User: A tryptophan lies in a strand of the site on my target, a CheW-like domain-containing protein from Nostocales. What does a 72-residue minibinder need to suit the surface around it?

Target: MLPSLDSLLKTANTQSLFDIPLEDNRRRLLSFPIGKYGNSVIALEQITEILRVNLDEILGVPEIPSSVLGAYNWRGEMLWLIDLEQMIGGASLYEQVPLSKQPIAIVIQLDNYCFAIVVKSVNEVELHDTTQIIPAKPGSFSTQLLPFITGYLPNGSTVFNPKAVVQFYV

Starting binder: MTEEEFEKAKEKFLRLFKNVPEESLKKFREFLVPYLEKIIKEGADEDYVESLALFVSRLKEFLDEKFAEERQ

This is the structural model for those sequences.
């Protein structure tokens, strides 16, 4: 029988147990595959929106890196779309996704930048204890992936760092 | 870039982004200028830099005309 919240607060106020921090370090993370690199996760709190992309509606920009798919009209705003797999040395999204299929854009806002990383699919939202993230070291992951992760989870999923996308282009 | 290629790009731009406010379009252009400056500092291929600079310049002229007309 679990005591009520009111009972727990009264007990904790009379004992030092109430002084112990009750931080929940678990976060909801969206899982998505990155080509042959396995799964990566990104915190839901970093995601503004997830949407399906019509490849025909991307305005390409000549002479910009091929990993930048182009500009997209998102809710009346200009959104930069990044081919995540190609950015890290993998195959182009255009070579992998038929025009009849819609890839997934994960919209991210960081300070003054709003962009989307585009992936072929997303898996599910997972609950993870972020204090268990293991820092990635040189040699543990490909040199092309390593700059874009903060580490990995015990299940082997890498933890994507959206800040690295901005730093890579700007 | 040929005139025909630029006109096709402009038509697609107008179709896809006709209802996008000027401020958002300014942010699009403002990304391209710092990016161009970065690749120049990094020693990017001269022909690549020239092609992108021409595109950025023509895009700026197009946007300036578009918003000047809309203000009237």
């Amino acid at each position: 029988m679990l005591p009520s919240l009111d009972s727990l607060l009264k007990t904790a106020n009379t004992q030092s147990l109430f002084d112990i921090p009750l931080e929940d370090n678990r976060r909801r993370l969206l899982s998505f595959p990155i080509g042959k690199y396995g799964n990566s996760v990104i915190a839901l709190e970093q995601i503004t929106e997830i949407l399906r992309v019509n490849l025909d509606e991307i305005l390409g920009v000549p002479e910009i890196p091929s990993s930048v798919l182009g500009a997209y009209n998102w809710r009346g705003e200009m959104l930069w779309l990044i081919d995540l797999e190609q950015m890290i040395g993998g195959a182009s999204l255009y070579e992998q996704v038929p025009l009849s299929k819609q890839p997934i854009a994960i919209v991210i806002q960081l300070d003054n930048y709003c962009f989307a990383i585009v992936v072929k699919s997303v898996n599910e939202v997972e609950l993870h204890d972020t204090t268990q993230i293991i820092p990635a070291k040189p040699g543990s992951f490909s040199t092309q992936l390593l700059p874009f992760i903060t580490g990995y989870l015990p299940n082997g999923s890498t933890v994507f760092n959206p800040k690295a996308v901005v730093q890579f282009y700007v | 870039m040929t005139e025909e290629e630029f006109e096709k790009a402009k038509e697609k731009f107008l179709r896809l982004f006709k209802n996008v406010p000027e401020e958002s379009l300014k942010k699009f252009r403002e990304f391209l200028v710092p990016y161009l400056e970065k690749i120049i500092k990094e020693g990017a291929d001269e022909d690549y830099v020239e092609s992108l600079a021409l595109f950025v310049s023509r895009l700026k002229e197009f946007l300036d005309e578009k918003f000047a007309e809309e203000r009237q």

Advisor: Comparing each mutant with the working design, the best binder so far, gives some clues. Every structure and binding change here is a computational prediction, not an observation. The starting binder has no reliably predicted position on the target, so its contacts are unknown.

User: Take F13→D/L32→F, in binder helices 1 and 2. Does this mutant retain less predicted affinity than the start?

Advisor: Yes, it retains less. It has no reliable placement either, so contacts cannot explain the loss. Trading an aromatic ring for a charge while enlarging a leucine may disturb the packing between helices.

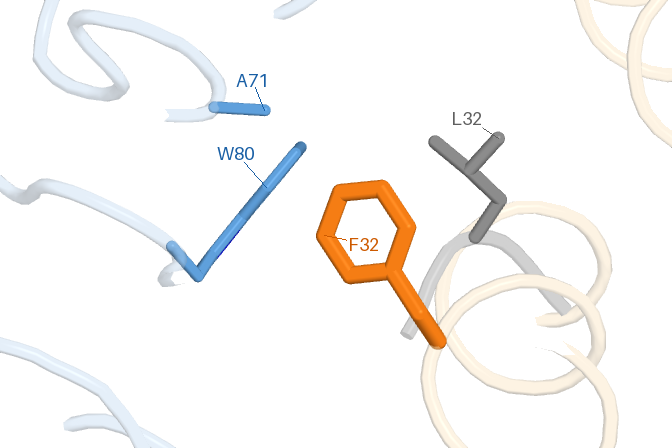
L32→F near target A71 and W80, with the old binder overlaid on the new pose, the old side chain gray, the new one orange and target residues blue. Here and below, any dashes link polar atoms that lie close in one sampled model; the text follows the consensus of the predictions, so the two can differ.

User: Would K12→T, in helix 1, be a gain or a loss for predicted binding?

Advisor: A loss, and the binder's position stays uncertain. Threonine branches close to the backbone and suits helices less well than lysine, which may contribute.

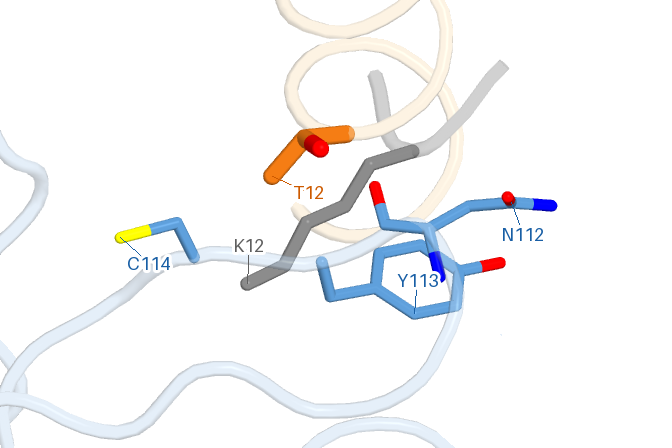
K12→T near target N112, Y113 and C114, with the old binder overlaid on the new pose.

User: Is S24→W/F55→M, in helices 2 and 3, expected to bind worse?

Advisor: Yes, worse. One position gains a bulky ring and the other loses one, but without a trustworthy complex or separate mutants, neither can take the blame.

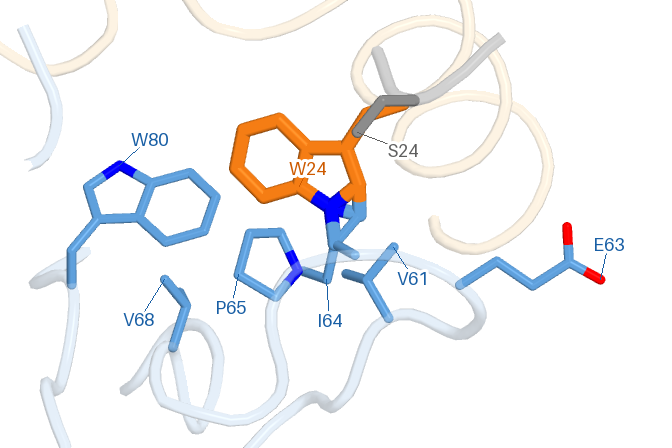
S24→W near target V61, E63, I64 and W80, with the old binder overlaid on the new pose.

User: Is the binder predicted to be poorer after F13→Y/L25→K, in helices 1 and 2?

Advisor: Yes, it is modelled to bind worse, again with no dependable placement. Both mutations add polarity to hydrophobic positions, which could be costly if these are buried.

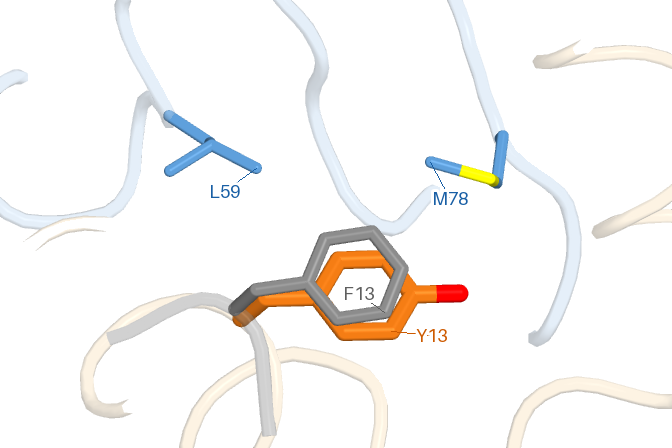
F13→Y with target L59 and M78.

User: Does L16→K/F62→L, in helices 1 and 3, weaken the computed interaction?

Advisor: Yes, it weakens it. There are no reliable contacts to interpret, though losing hydrophobic surface might hurt either the fold or the interface.

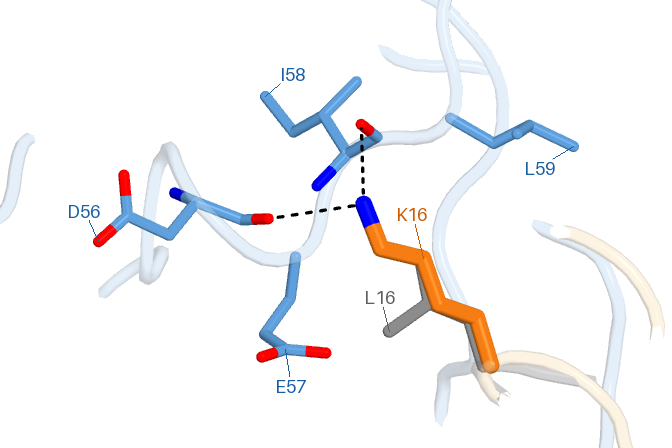
L16→K with target D56, E57, I58 and L59.

User: Does D64→E, in helix 3, leave less predicted affinity?

Advisor: No, about the same. The glutamate keeps the negative charge and makes no lasting contact with the target, which probably explains the indifference. The start remains the working design.

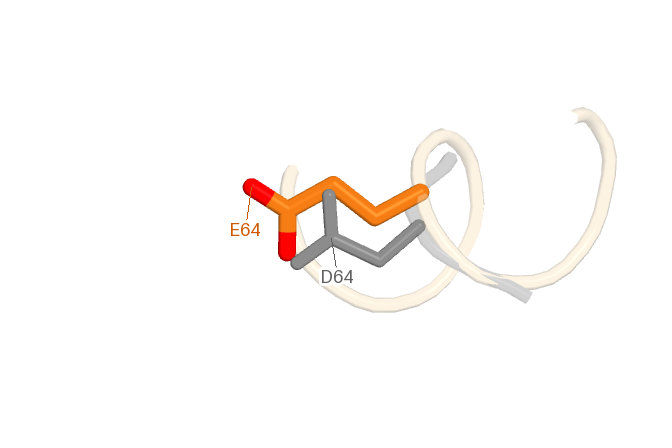
D64→E, with no target residue near enough to draw.

User: Would P34→L, in helix 2, be a predicted gain or loss?

Advisor: A large gain. The binder now has a credible position, with its L34 against target V170. Proline lacks the backbone hydrogen that a helix uses for hydrogen bonding, so replacing it likely steadies helix 2, and the hydrophobic contact may help too. This mutant becomes the working design.

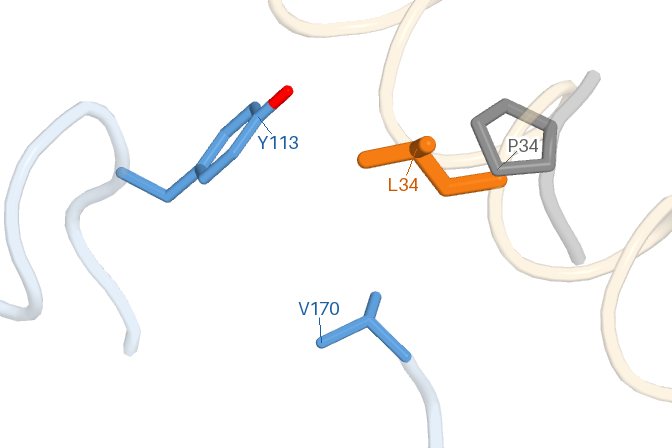
P34→L with target Y113 and V170.

User: In that design, F13 in helix 1 rests on target L59, while K27 in helix 2 has no regular target partner. Is F13→Q/K27→L expected to bind worse?

Advisor: Yes, far worse. Binder Q13 still meets target L59, and L27 reaches target Y113. Binder R15 gains a salt bridge to target E57, and binder L16 and V20 pick up target L59 and N73, respectively. However, binder F17 loses target A71, Y72 and N73. That shift may outweigh the additions, though either mutation could cause it.

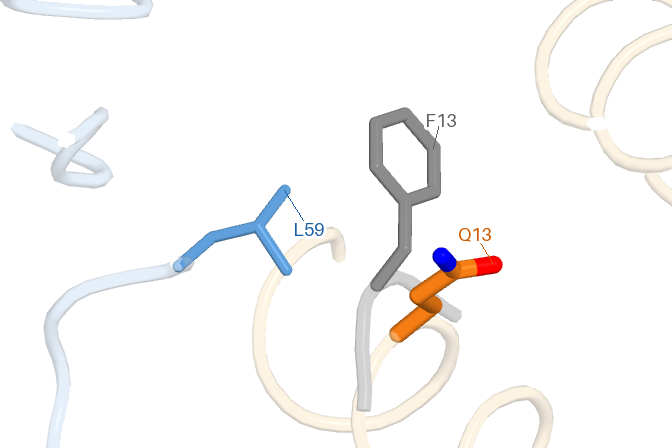
F13→Q with target L59.

User: In the binder's loop, F17 lies against target L59, A71, Y72, N73 and M78, and V20 against target G76 and M78. Is the binder predicted to be poorer after F17→I/V20→T?

Advisor: Yes, it is modelled to bind far worse, and it can no longer be placed reliably. Isoleucine probably cannot cover the surface that the flat ring does, and threonine brings a hydroxyl to a nonpolar contact. Their shares cannot be separated here.

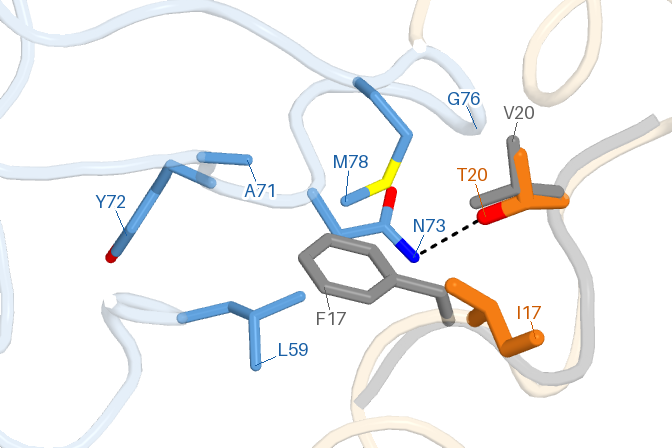
F17→I/V20→T with target L59, A71, Y72, N73, G76 and M78.

User: Binder L25, in helix 2, presses against target M78. Does L25→A weaken the computed interaction?

Advisor: No, it is predicted to tighten greatly. Binder A25 only grazes target M78, while binder F13 now reaches that methionine and binder V20 leaves target G76. Leucine may have crowded this spot, whereas alanine favors the helix and lets its neighbors settle around the methionine. The working design now carries L25→A as well as P34→L.

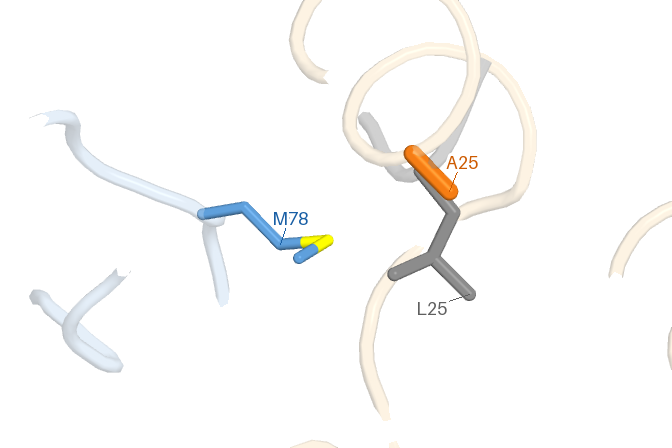
L25→A with target M78.

User: Binder L34 touches target V170, and F55 in helix 3 covers target V61 and P62. Does L34→A/F55→L retain less predicted affinity than the working design?

Advisor: No, it retains about as much. Binder A34 still touches target V170, L55 sits on target P62 and E63, and binder S51 trades packing against target E63 for a hydrogen bond to it. Unless the two mutations offset each other, this suggests that the earlier gain at position 34 owes more to removing proline than to leucine's size. Neither mutation is kept.

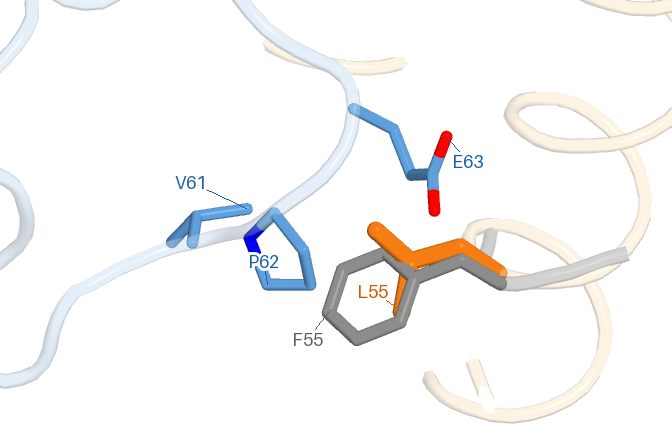
F55→L with target V61, P62 and E63.

User: Binder Y35, in helix 2, spans target I64, P65 and Y169, while L52 in helix 3 leans on target E63. Would Y35→V/L52→T be a gain or a loss for modelled binding?

Advisor: A loss. Binder V35 keeps only target I64. Binder T52 hydrogen-bonds to the backbone of target E63, and binder L34 adds target Y113, but these apparently do not repay the ring's lost reach. Both new residues are also relatively poor helix formers.

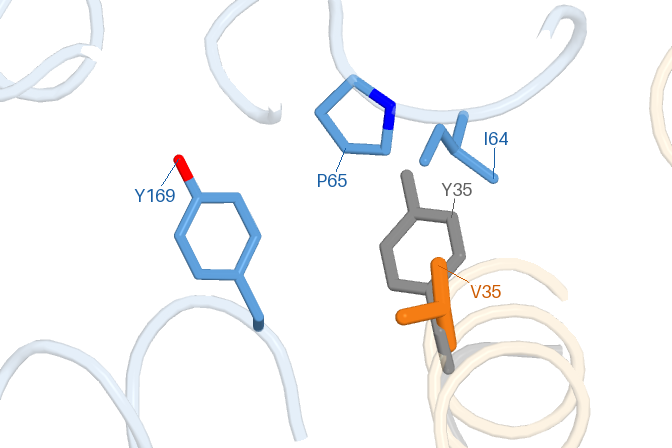
Y35→V with target I64, P65 and Y169.

User: Binder F13 now contacts target L59 and M78, and K18 in the loop has no persistent target contact. Is F13→M/K18→P expected to bind worse?

Advisor: No, better. Binder M13 keeps both partners, and P18 just brushes target N73. Binder L16 gains target L59, while binder F17 and P21 both gain target E77. Flexible methionine may fit more easily, or proline may hold the loop in a useful shape; the pair does not tell us which. Both join the working design.

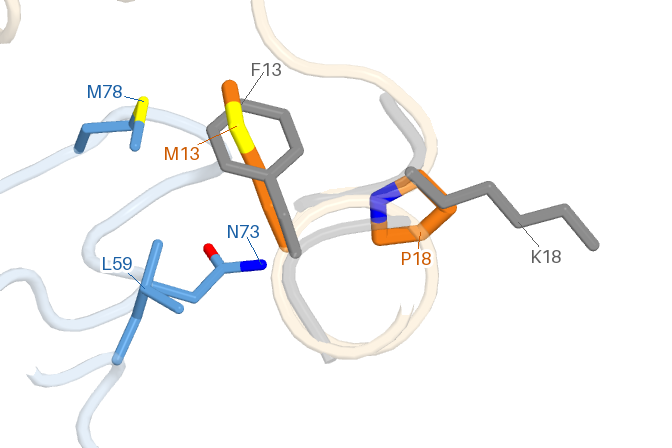
F13→M/K18→P with target L59, N73 and M78.

User: Binder F31, in helix 2, nestles among target W80, Y169 and V170. Is the binder predicted to be poorer after F31→Y?

Advisor: Yes, it is modelled to bind worse. Binder Y31 keeps target W80 but exchanges the other two for target Y113. Both it and binder K27 form hydrogen bonds to the backbone of target N112. The added hydroxyl seems to draw the ring out of its hydrophobic seat toward a polar partner.

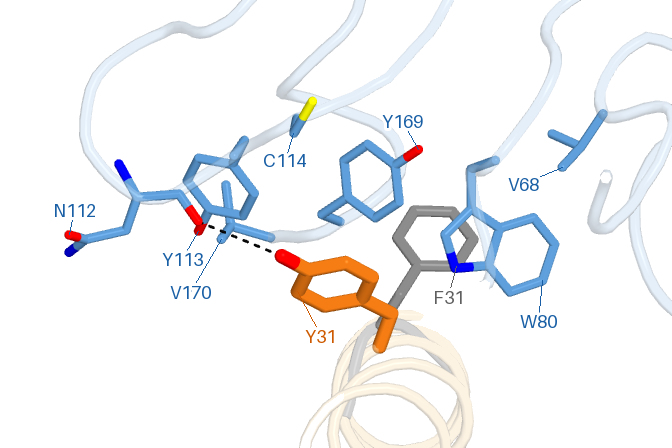
F31→Y with target W80, N112, Y113, Y169 and V170.

User: The binder's loop residue F17 now touches target L59, A71, Y72, N73, E77 and M78. Does F17→M weaken the computed interaction?

Advisor: Yes, the predicted weakening is large. Binder M17 holds only target L59 and M78. Elsewhere, binder M13 loses target M78, P21 loses target E77, and Y35 loses target I64. Since this mutation comes alone, it suggests that being hydrophobic is not enough here: the broad, rigid ring probably helps seat the wider interface.

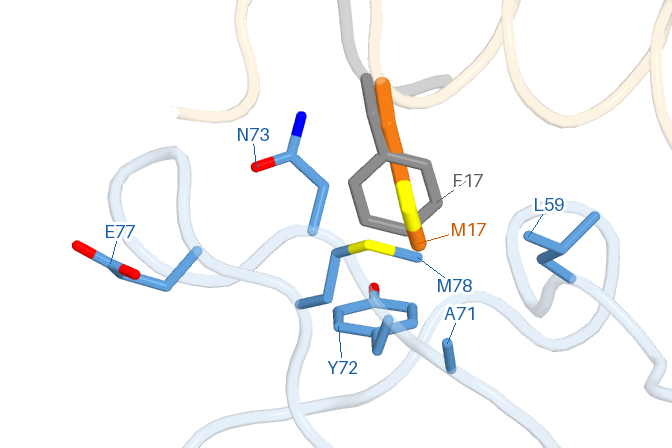
F17→M with target L59, A71, Y72, N73, E77 and M78.

User: Which design comes out best overall?

Advisor: The one carrying F13→M/K18→P/L25→A/P34→L. It is predicted to bind far better than the start, with a confidently modelled interface.

Final binder: MTEEEFEKAKEKMLRLFPNVPEESAKKFREFLVLYLEKIIKEGADEDYVESLALFVSRLKEFLDEKFAEERQ

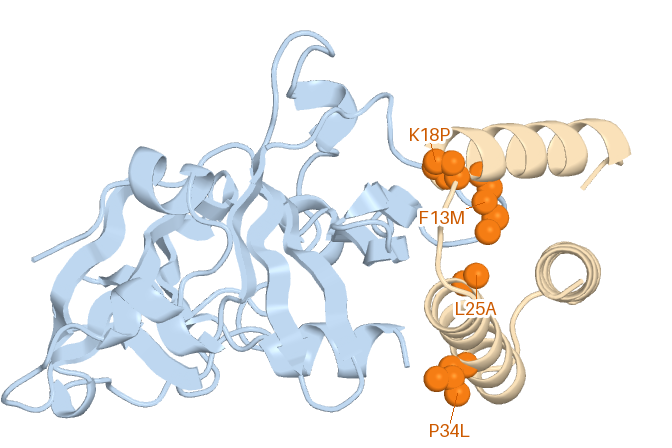
The whole final complex, with the target pale blue, the binder pale orange and side chains that differ from the start as orange spheres.

User: What does this target want from a binder?

Advisor: The predictions favor hydrophobic cover over two neighboring patches. Around target L59, A71 to N73 and M78, they favor phenylalanine at binder position 17, supported by nonpolar side chains at 13, 16 and 20 and a small alanine at 25. Methionine at 13 and a loop proline at 18 are favored as a pair.

Around target W80, Y169 and V170, they favor phenylalanine at binder position 31 and a helix-friendly residue, such as leucine or alanine, at 34. Binder F28 and L32 also lie against target W80, though no mutant isolates their roles. Along the target's V61 to P65 loop, tyrosine appears useful at binder position 35, position 55 seems to accept phenylalanine or leucine, and binder Y48 and S51 supply hydrogen bonds to target E63.

On the binder, the predictions argue against proline at 34, leucine's bulk at 25, losing the ring at 17 and adding a hydroxyl at 31. They also disfavor giving up well-fitted aromatic packing in exchange for a new hydrogen bond or salt bridge.